# Side-chain preferences of a minibinder against a Streptomyces SRPBCC protein

The target is an SRPBCC family protein from Streptomyces. Its site is a largely hydrophobic helical surface bordered by strands and loops, and the binder is a 73-residue helical miniprotein.

Target sequence: MSSLIQHYKIECSPEKIWLLLEDGRRYLAAVMGSAPAQISAEWPQTGSTAHHGVTIGPVRSSALTVVRHSLAPRELRMEVRAGSLGTLGLDLDVRPWGDAALVTVQEYPLSPQGLYSFAQSLPLMLLLRGRHRGVLFEAEQSQLTRVQP

Starting binder: DKKEVILEAFKFILREAAKDDNRDVLKFFVRFFVDANPDSEEAAKLREAVKNGDGDGKEVVDALLSLARKFLQ

A model of the two together, with the target as the first chain:
Amino acid sequence: MSSLIQHYKIECSPEKIWLLLEDGRRYLAAVMGSAPAQISAEWPQTGSTAHHGVTIGPVRSSALTVVRHSLAPRELRMEVRAGSLGTLGLDLDVRPWGDAALVTVQEYPLSPQGLYSFAQSLPLMLLLRGRHRGVLFEAEQSQLTRVQP
Amino acid sequence: DKKEVILEAFKFILREAAKDDNRDVLKFFVRFFVDANPDSEEAAKLREAVKNGDGDGKEVVDALLSLARKFLQ
């Protein structure tokens, strides 16, 4: 009862989806509604942070996102600290599925004290659920490539 | 002040789901708040709306907002 889990079959490789996640400014702008003012150069490595806003209609909040675990191109676990909208975990798991990828997005409140914490974060969790659907299906159309030294 | 920020965010999300006829989001909210407040008049109304197929999304949204406000008291 305390988490939202969605599964998407995306018609591109796990590596192409990971390129989306690596472009942290673009990724966070698309899902959070504003580009980060500051983001770690090593994003999305474990320990990376981003300072950004969150916009839900007329509601605006400042937020800090911290990468708690990152294993390219499979796992990204983030903590989103959004002030009055709560603190939530945001986990992405990317697995190969033939020529496609199975992307699992899981969101859960990190303030573990019952239904109040879940209700506090629920509007943000539902916003991010819809935004991730959009971003992931746009990745199918995208010509993302990693720039190599 | 936190309560009002949360309620404004709920209001936006619920109204967008109703405009888009997003039944999955609305059903999720109904189940969550009905389970949290099973004896309320609003919960009884929502159970009937879900059972009979909803008509007007505004009524469902208004009932959900009323339950959310009670929950956050």
């Amino acid at each position: 009862m305390s988490s939202l889990i969605q599964h998407y079959k995306i018609e591109c490789s796990p590596e192409k989806i990971w390129l989306l996640l690596e472009d942290g400014r673009r990724y966070l702008a698309a899902v959070m509604g504003s580009a980060p003012a500051q983001i770690s150069a090593e994003w999305p490595q474990t320990g990376s942070t981003a300072h950004h806003g969150v916009t839900i209609g007329p509601v605006r909040s400042s937020a800090l996102t911290v990468v708690r675990h990152s294993l390219a191109p499979r796992e990204l676990r983030m903590e989103v600290r959004a002030g009055s909208l709560g603190t939530l975990g945001l986990d992405l798991d990317v697995r190969p599925w033939g020529d496609a990828a199975l992307v699992t997005v899981q969101e859960y409140p990190l303030s573990p004290q019952g239904l109040y914490s879940f209700a506090q974060s629920l509007p943000l969790m539902l916003l991010l659920r819809g935004r991730h659907r959009g971003v992931l299906f746009e990745a199918e159309q995208s010509q993302l490539t990693r720039v190599q030294p | 002040d936190k309560k009002e920020v949360i309620l404004e965010a709920f209001k936006f999300i619920l109204r967008e789901a109703a405009k888009d006829d997003n039944r999955d989001v609305l059903k999720f909210f109904v189940r969550f708040f009905v389970d949290a407040n099973p004896d309320s008049e609003e919960a009884a109304k929502l159970r009937e709306a879900v059972k009979n197929g909803d008509g007007d999304g505004k009524e469902v949204v208004d009932a959900l907002l009323s339950l959310a406000r009670k929950f956050l008291q």

Binder helix 1 lies across target Ile56, Pro58, Ser84 and Pro123. Helix 2 covers target Phe118, Leu122 and Leu126, and helix 4 meets target Leu115 and Tyr116. All structures and binding changes come from computational prediction, with no laboratory measurement. Each variant is compared with the template, the best design so far, and mutations are numbered on the binder.

## Helix 2 and its surroundings

Mutating Phe28 to Glu leaves predicted binding about the same. The helix 2 ring packs against target Leu4, Phe118 and Leu122, whereas glutamate forms a salt bridge with target Arg129. The charge pair may offset the lost hydrophobic packing. The template stays.

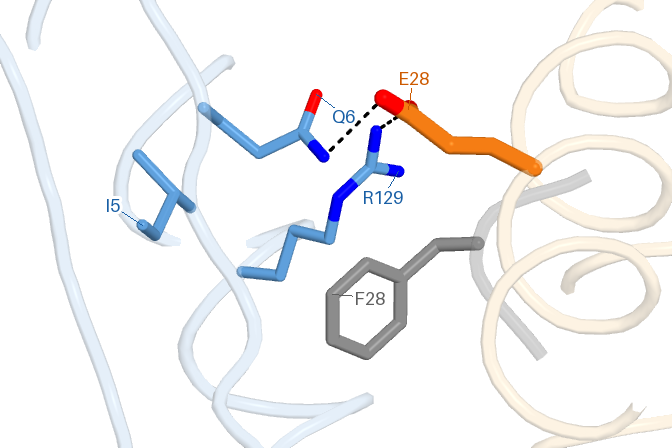
Phe28 to Glu near target Gln6 and Arg129, with the old side chain in gray, the new one in orange and target residues in blue. Only one of the repeated predictions is pictured each time, with dashes for its possible hydrogen bonds; some don't hold up in repeat predictions, and the text doesn't count them.

With Phe32 to Ser and Leu72 to Phe together, the modelled interaction gets weaker. In the template, Phe32 covers target Leu115, Phe118 and Ala119, and Leu72 in helix 4 rests on target Tyr116. A small polar serine would leave hydrophobic surface exposed, but the variant has no reliable pose and either mutation could be responsible.

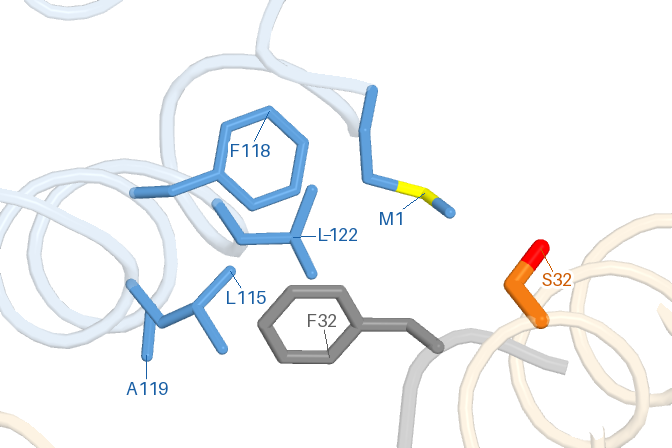
Phe32 to Ser, overlaid on the template pose beside target Leu115, Phe118 and Ala119.

Asp24 to Trp with Val25 to Leu makes no real difference to predicted binding. Both original helix 2 residues only graze the target. Trp24 now lies against target Arg129 and Leu25 against target Leu126, but binder Phe28 loses target Phe118, so packing seems to be redistributed more than increased.

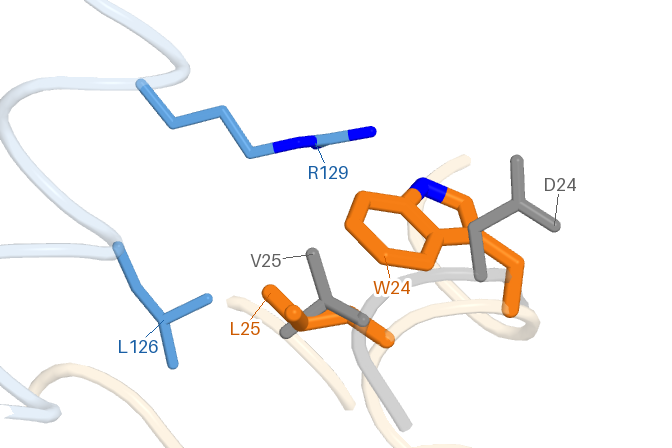
Asp24 to Trp and Val25 to Leu with target Leu126 and Arg129.

Predicted binding is also essentially unchanged by Val5 to Met with Ala36 to Ile. In helix 1, the longer Met5 keeps target Ser84 and reaches Val59. In helix 2, Ile36 settles on target Leu115, which alanine hardly touches. Binder Phe32 meanwhile loses target Leu115 and Ala119, possibly cancelling these gains.

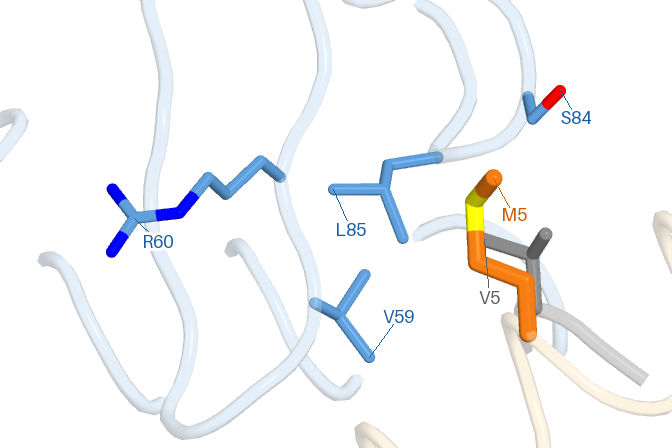
Val5 to Met among target Val59, Ser84 and Leu85.

## Helices 1 and 2 along the hydrophobic surface

Ala9 to Glu combined with Ile13 to Ala makes the modelled interaction much weaker. Both helix 1 residues sit on target Ile56 and Pro123 in the template, and Ile13 extends to target Leu126 and Leu127. The variant cannot be placed with confidence. Burying a charge and removing a hydrophobic side chain are both plausible causes.

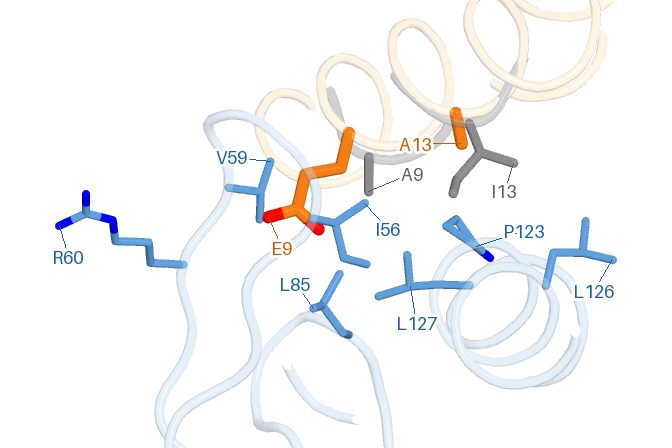
Ala9 to Glu and Ile13 to Ala, overlaid on the template pose near target Ile56, Pro123 and Leu127.

Val25 to Thr has little effect on predicted binding. Valine only brushes target Leu126 and Arg129, while the similarly shaped but polar threonine packs against Arg129. This edge position appears to accept either chemistry.

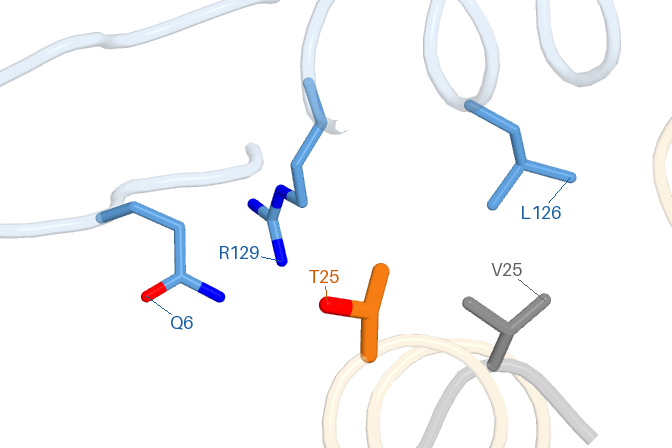
Val25 to Thr beside target Leu126 and Arg129.

Pairing Val25 to Leu with Phe32 to Met reduces predicted binding, and the pose becomes uncertain. Leu25 is tolerated alongside Trp24, so suspicion falls on Met32, although it is not tested alone. A flexible chain may cover target Leu115, Phe118 and Ala119 less well than a flat ring.

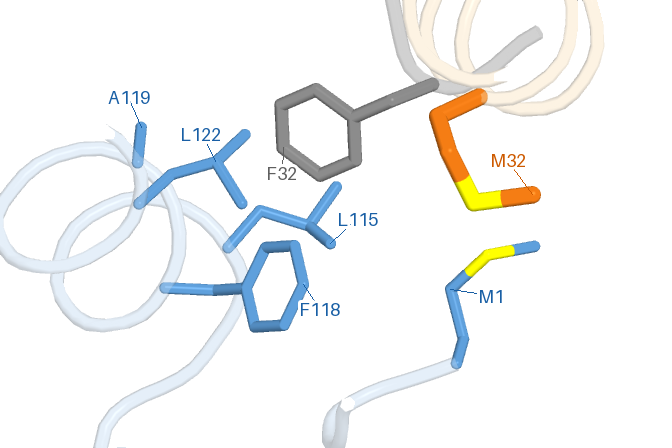
Phe32 to Met, overlaid on the template pose beside target Leu115, Phe118 and Ala119.

The modelled interaction weakens with Ala9 to Gly and Asp35 to Met. Glycine removes the methyl group facing target Ile56 and Pro123 and tends to destabilize helices, while Asp35 in helix 2 has no stable target contact to lose. That points toward position 9, but no dependable pose is available to check it.

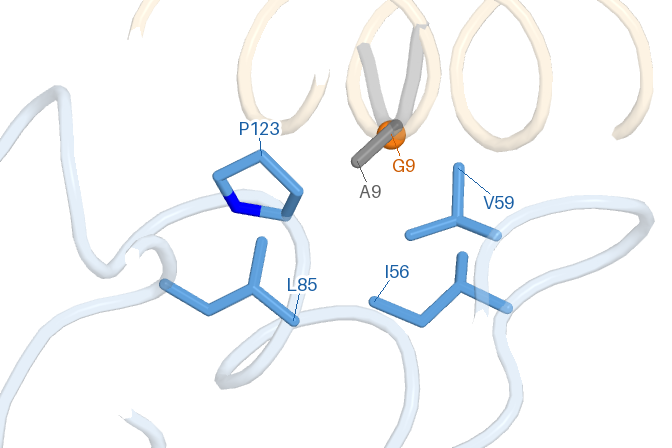
Ala9 to Gly near target Ile56 and Pro123.

Ala9 to Val with Phe28 to Leu sharply reduces predicted binding and leaves the placement unresolved. Branched valine may crowd target Ile56 and Pro123. Leucine gives up the ring that contacts target Leu4, Phe118 and Leu122, and cannot form glutamate's salt bridge. The two effects cannot be separated, and the starting design remains the template.

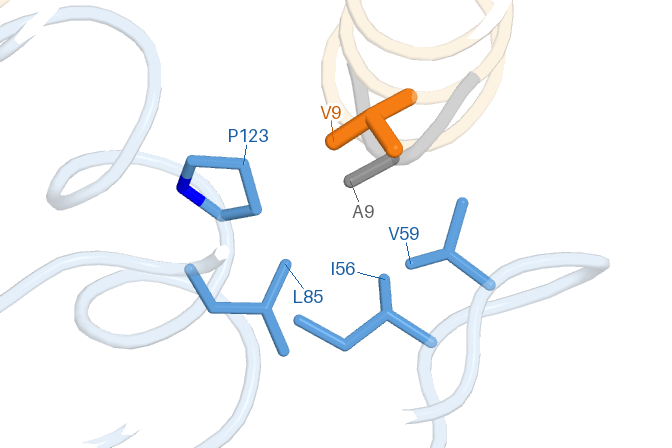
Ala9 to Val near target Ile56, Val59 and Pro123.

## Helix 4 at target Leu115 and Tyr116

Shortening Leu72 to Ala reduces predicted binding. Leucine lies against target Tyr116, which a methyl group probably cannot reach, though the variant's pose is too uncertain to show this.

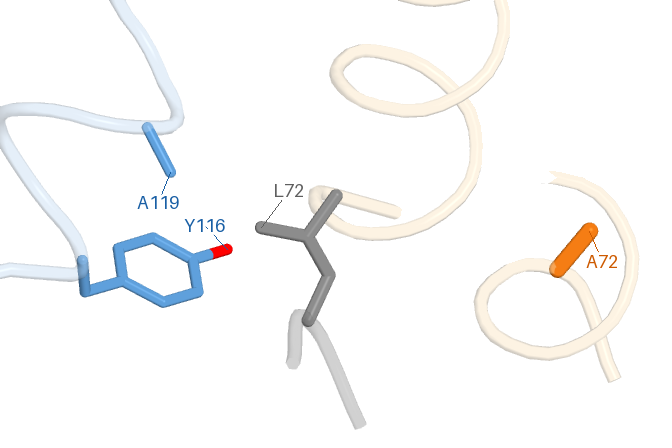
Leu72 to Ala, overlaid on the template pose beside target Tyr116 and Ala119.

With Leu72 to Val, the modelled interaction again gets weaker, and no trustworthy pose emerges. Valine is hydrophobic but shorter and branched nearer the backbone, suggesting that the contact with target Tyr116 depends on reach and shape.

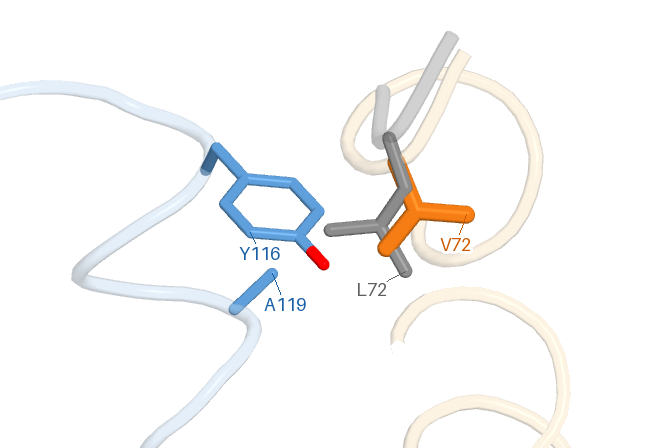
Leu72 to Val beside target Tyr116 and Ala119.

Leu72 to Lys likewise lowers predicted binding, with no clear placement. Lysine has the length, but it is charged and unbranched. Taken together, the position 72 variants suggest that leucine's particular nonpolar shape suits target Tyr116.

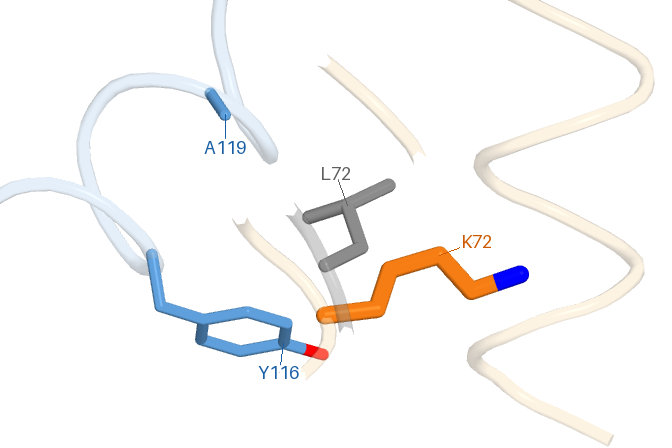
Leu72 to Lys beside target Tyr116 and Ala119.

Mutating Phe71 to Val improves predicted binding. The ring touches target Leu115, Tyr116 and Ala119, whereas valine keeps only Leu115. The contacts do not explain the gain, although less bulk may let the helices seat more easily. This variant becomes the template.

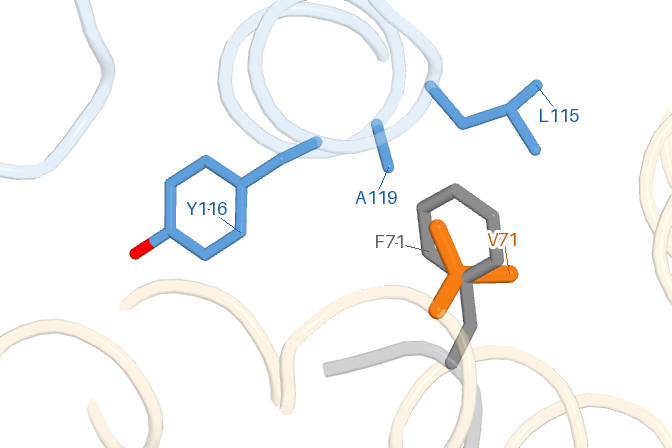
Phe71 to Val with target Leu115, Tyr116 and Ala119.

## The surface around target Ala119 and Leu122

The modelled interaction gets stronger with Phe10 to Tyr. In helix 1, phenylalanine packs on target Ala119, Leu122 and Pro123. Tyrosine keeps Ala119 and Pro123 and adds a hydrogen bond to the Ala119 backbone. That bond probably outweighs the lost packing, including that of binder Ile13 on target Leu126. Tyr10 joins Val71 in the template.

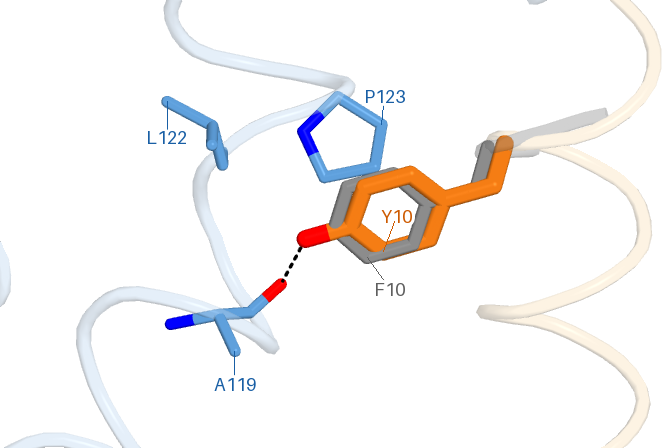
Phe10 to Tyr with target Ala119, Leu122 and Pro123.

Phe33 to Trp reduces predicted binding. This helix 2 phenylalanine has no persistent target contact, while tryptophan reaches target Leu115, Ala119 and Leu122. However, binder Phe28 and Phe32 both lose Leu122, and Phe32 also loses Ala119. The larger ring appears to displace its neighbors, and it is not kept.

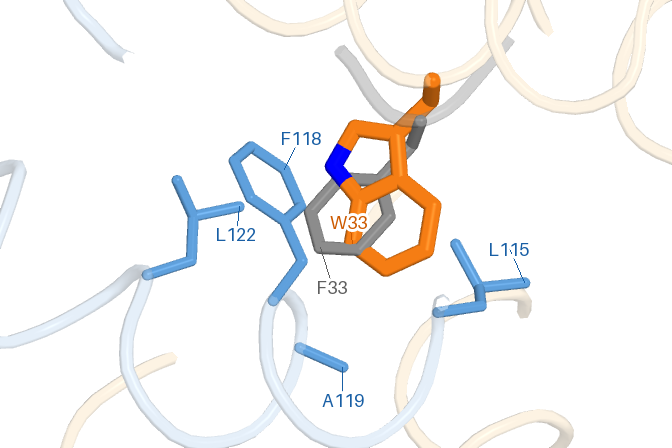
Phe33 to Trp among target Leu115, Ala119 and Leu122.

Phe29 to Val with Asp35 to Tyr greatly improves predicted binding. In helix 2, Phe29 packs on target Leu122 and Leu126, which valine only skims, and Tyr35 reaches target Leu115 where aspartate has no lasting contact. Binder Tyr10 regains Leu122, Ile13 regains Leu126, and Phe33 meets Ala119, although Phe32 loses Leu122. Freed space and added edge packing may both contribute, since neither mutation is tested alone. Both are kept.

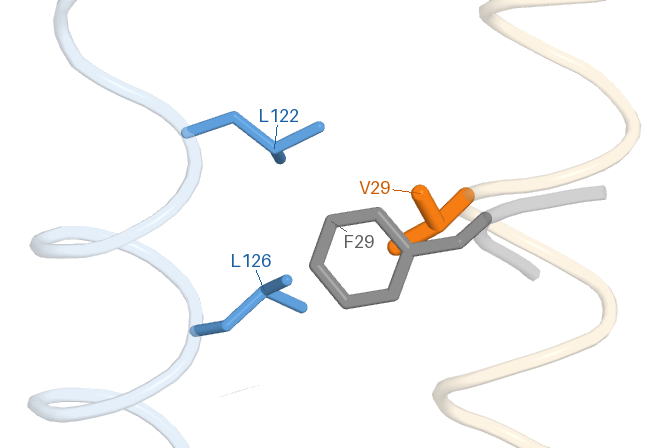
Phe29 to Val beside target Leu122 and Leu126.

## The complete interface

The best design carries Phe10 to Tyr, Phe29 to Val, Asp35 to Tyr and Phe71 to Val. Its predicted binding is far stronger than that of the starting design, and its interface is modelled with confidence.

Final binder: DKKEVILEAYKFILREAAKDDNRDVLKFVVRFFVYANPDSEEAAKLREAVKNGDGDGKEVVDALLSLARKVLQ

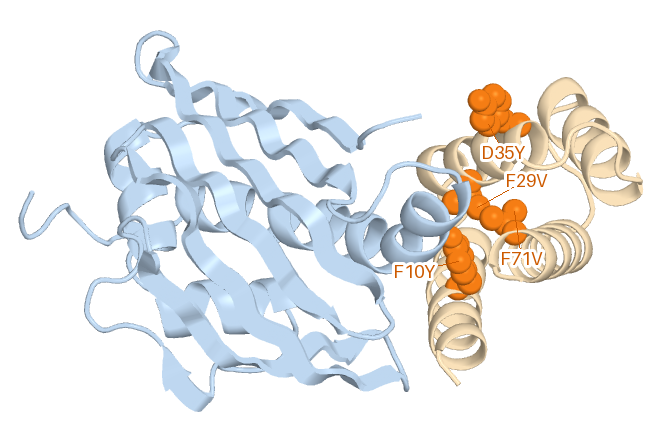
The final complex, with the target in pale blue, the binder in pale orange and the mutated side chains as orange spheres.

The predictions favor a closely fitted hydrophobic face without excess bulk. On binder helix 1, Ala9, Phe12 and Ile13 cover target Ile56 and nearby nonpolar residues, while Tyr10 combines ring packing with a hydrogen bond to the target Ala119 backbone. On helix 2, Phe28 and Phe32 cover target Phe118 and its neighbors, and a small Val29 is favored together with Tyr35 on target Leu115. On helix 4, the preference is a compact valine at 71 and leucine at 72, against target Tyr116. The edge near target Arg129 accepts varied side chains, and binder Asp24 forms a salt bridge there in the final model.

The predictions argue against tryptophan at binder position 33 and against shorter or charged residues at 72. Replacing Ala9, Ile13 or Phe32 also looks unfavorable, although that evidence comes only from paired mutations.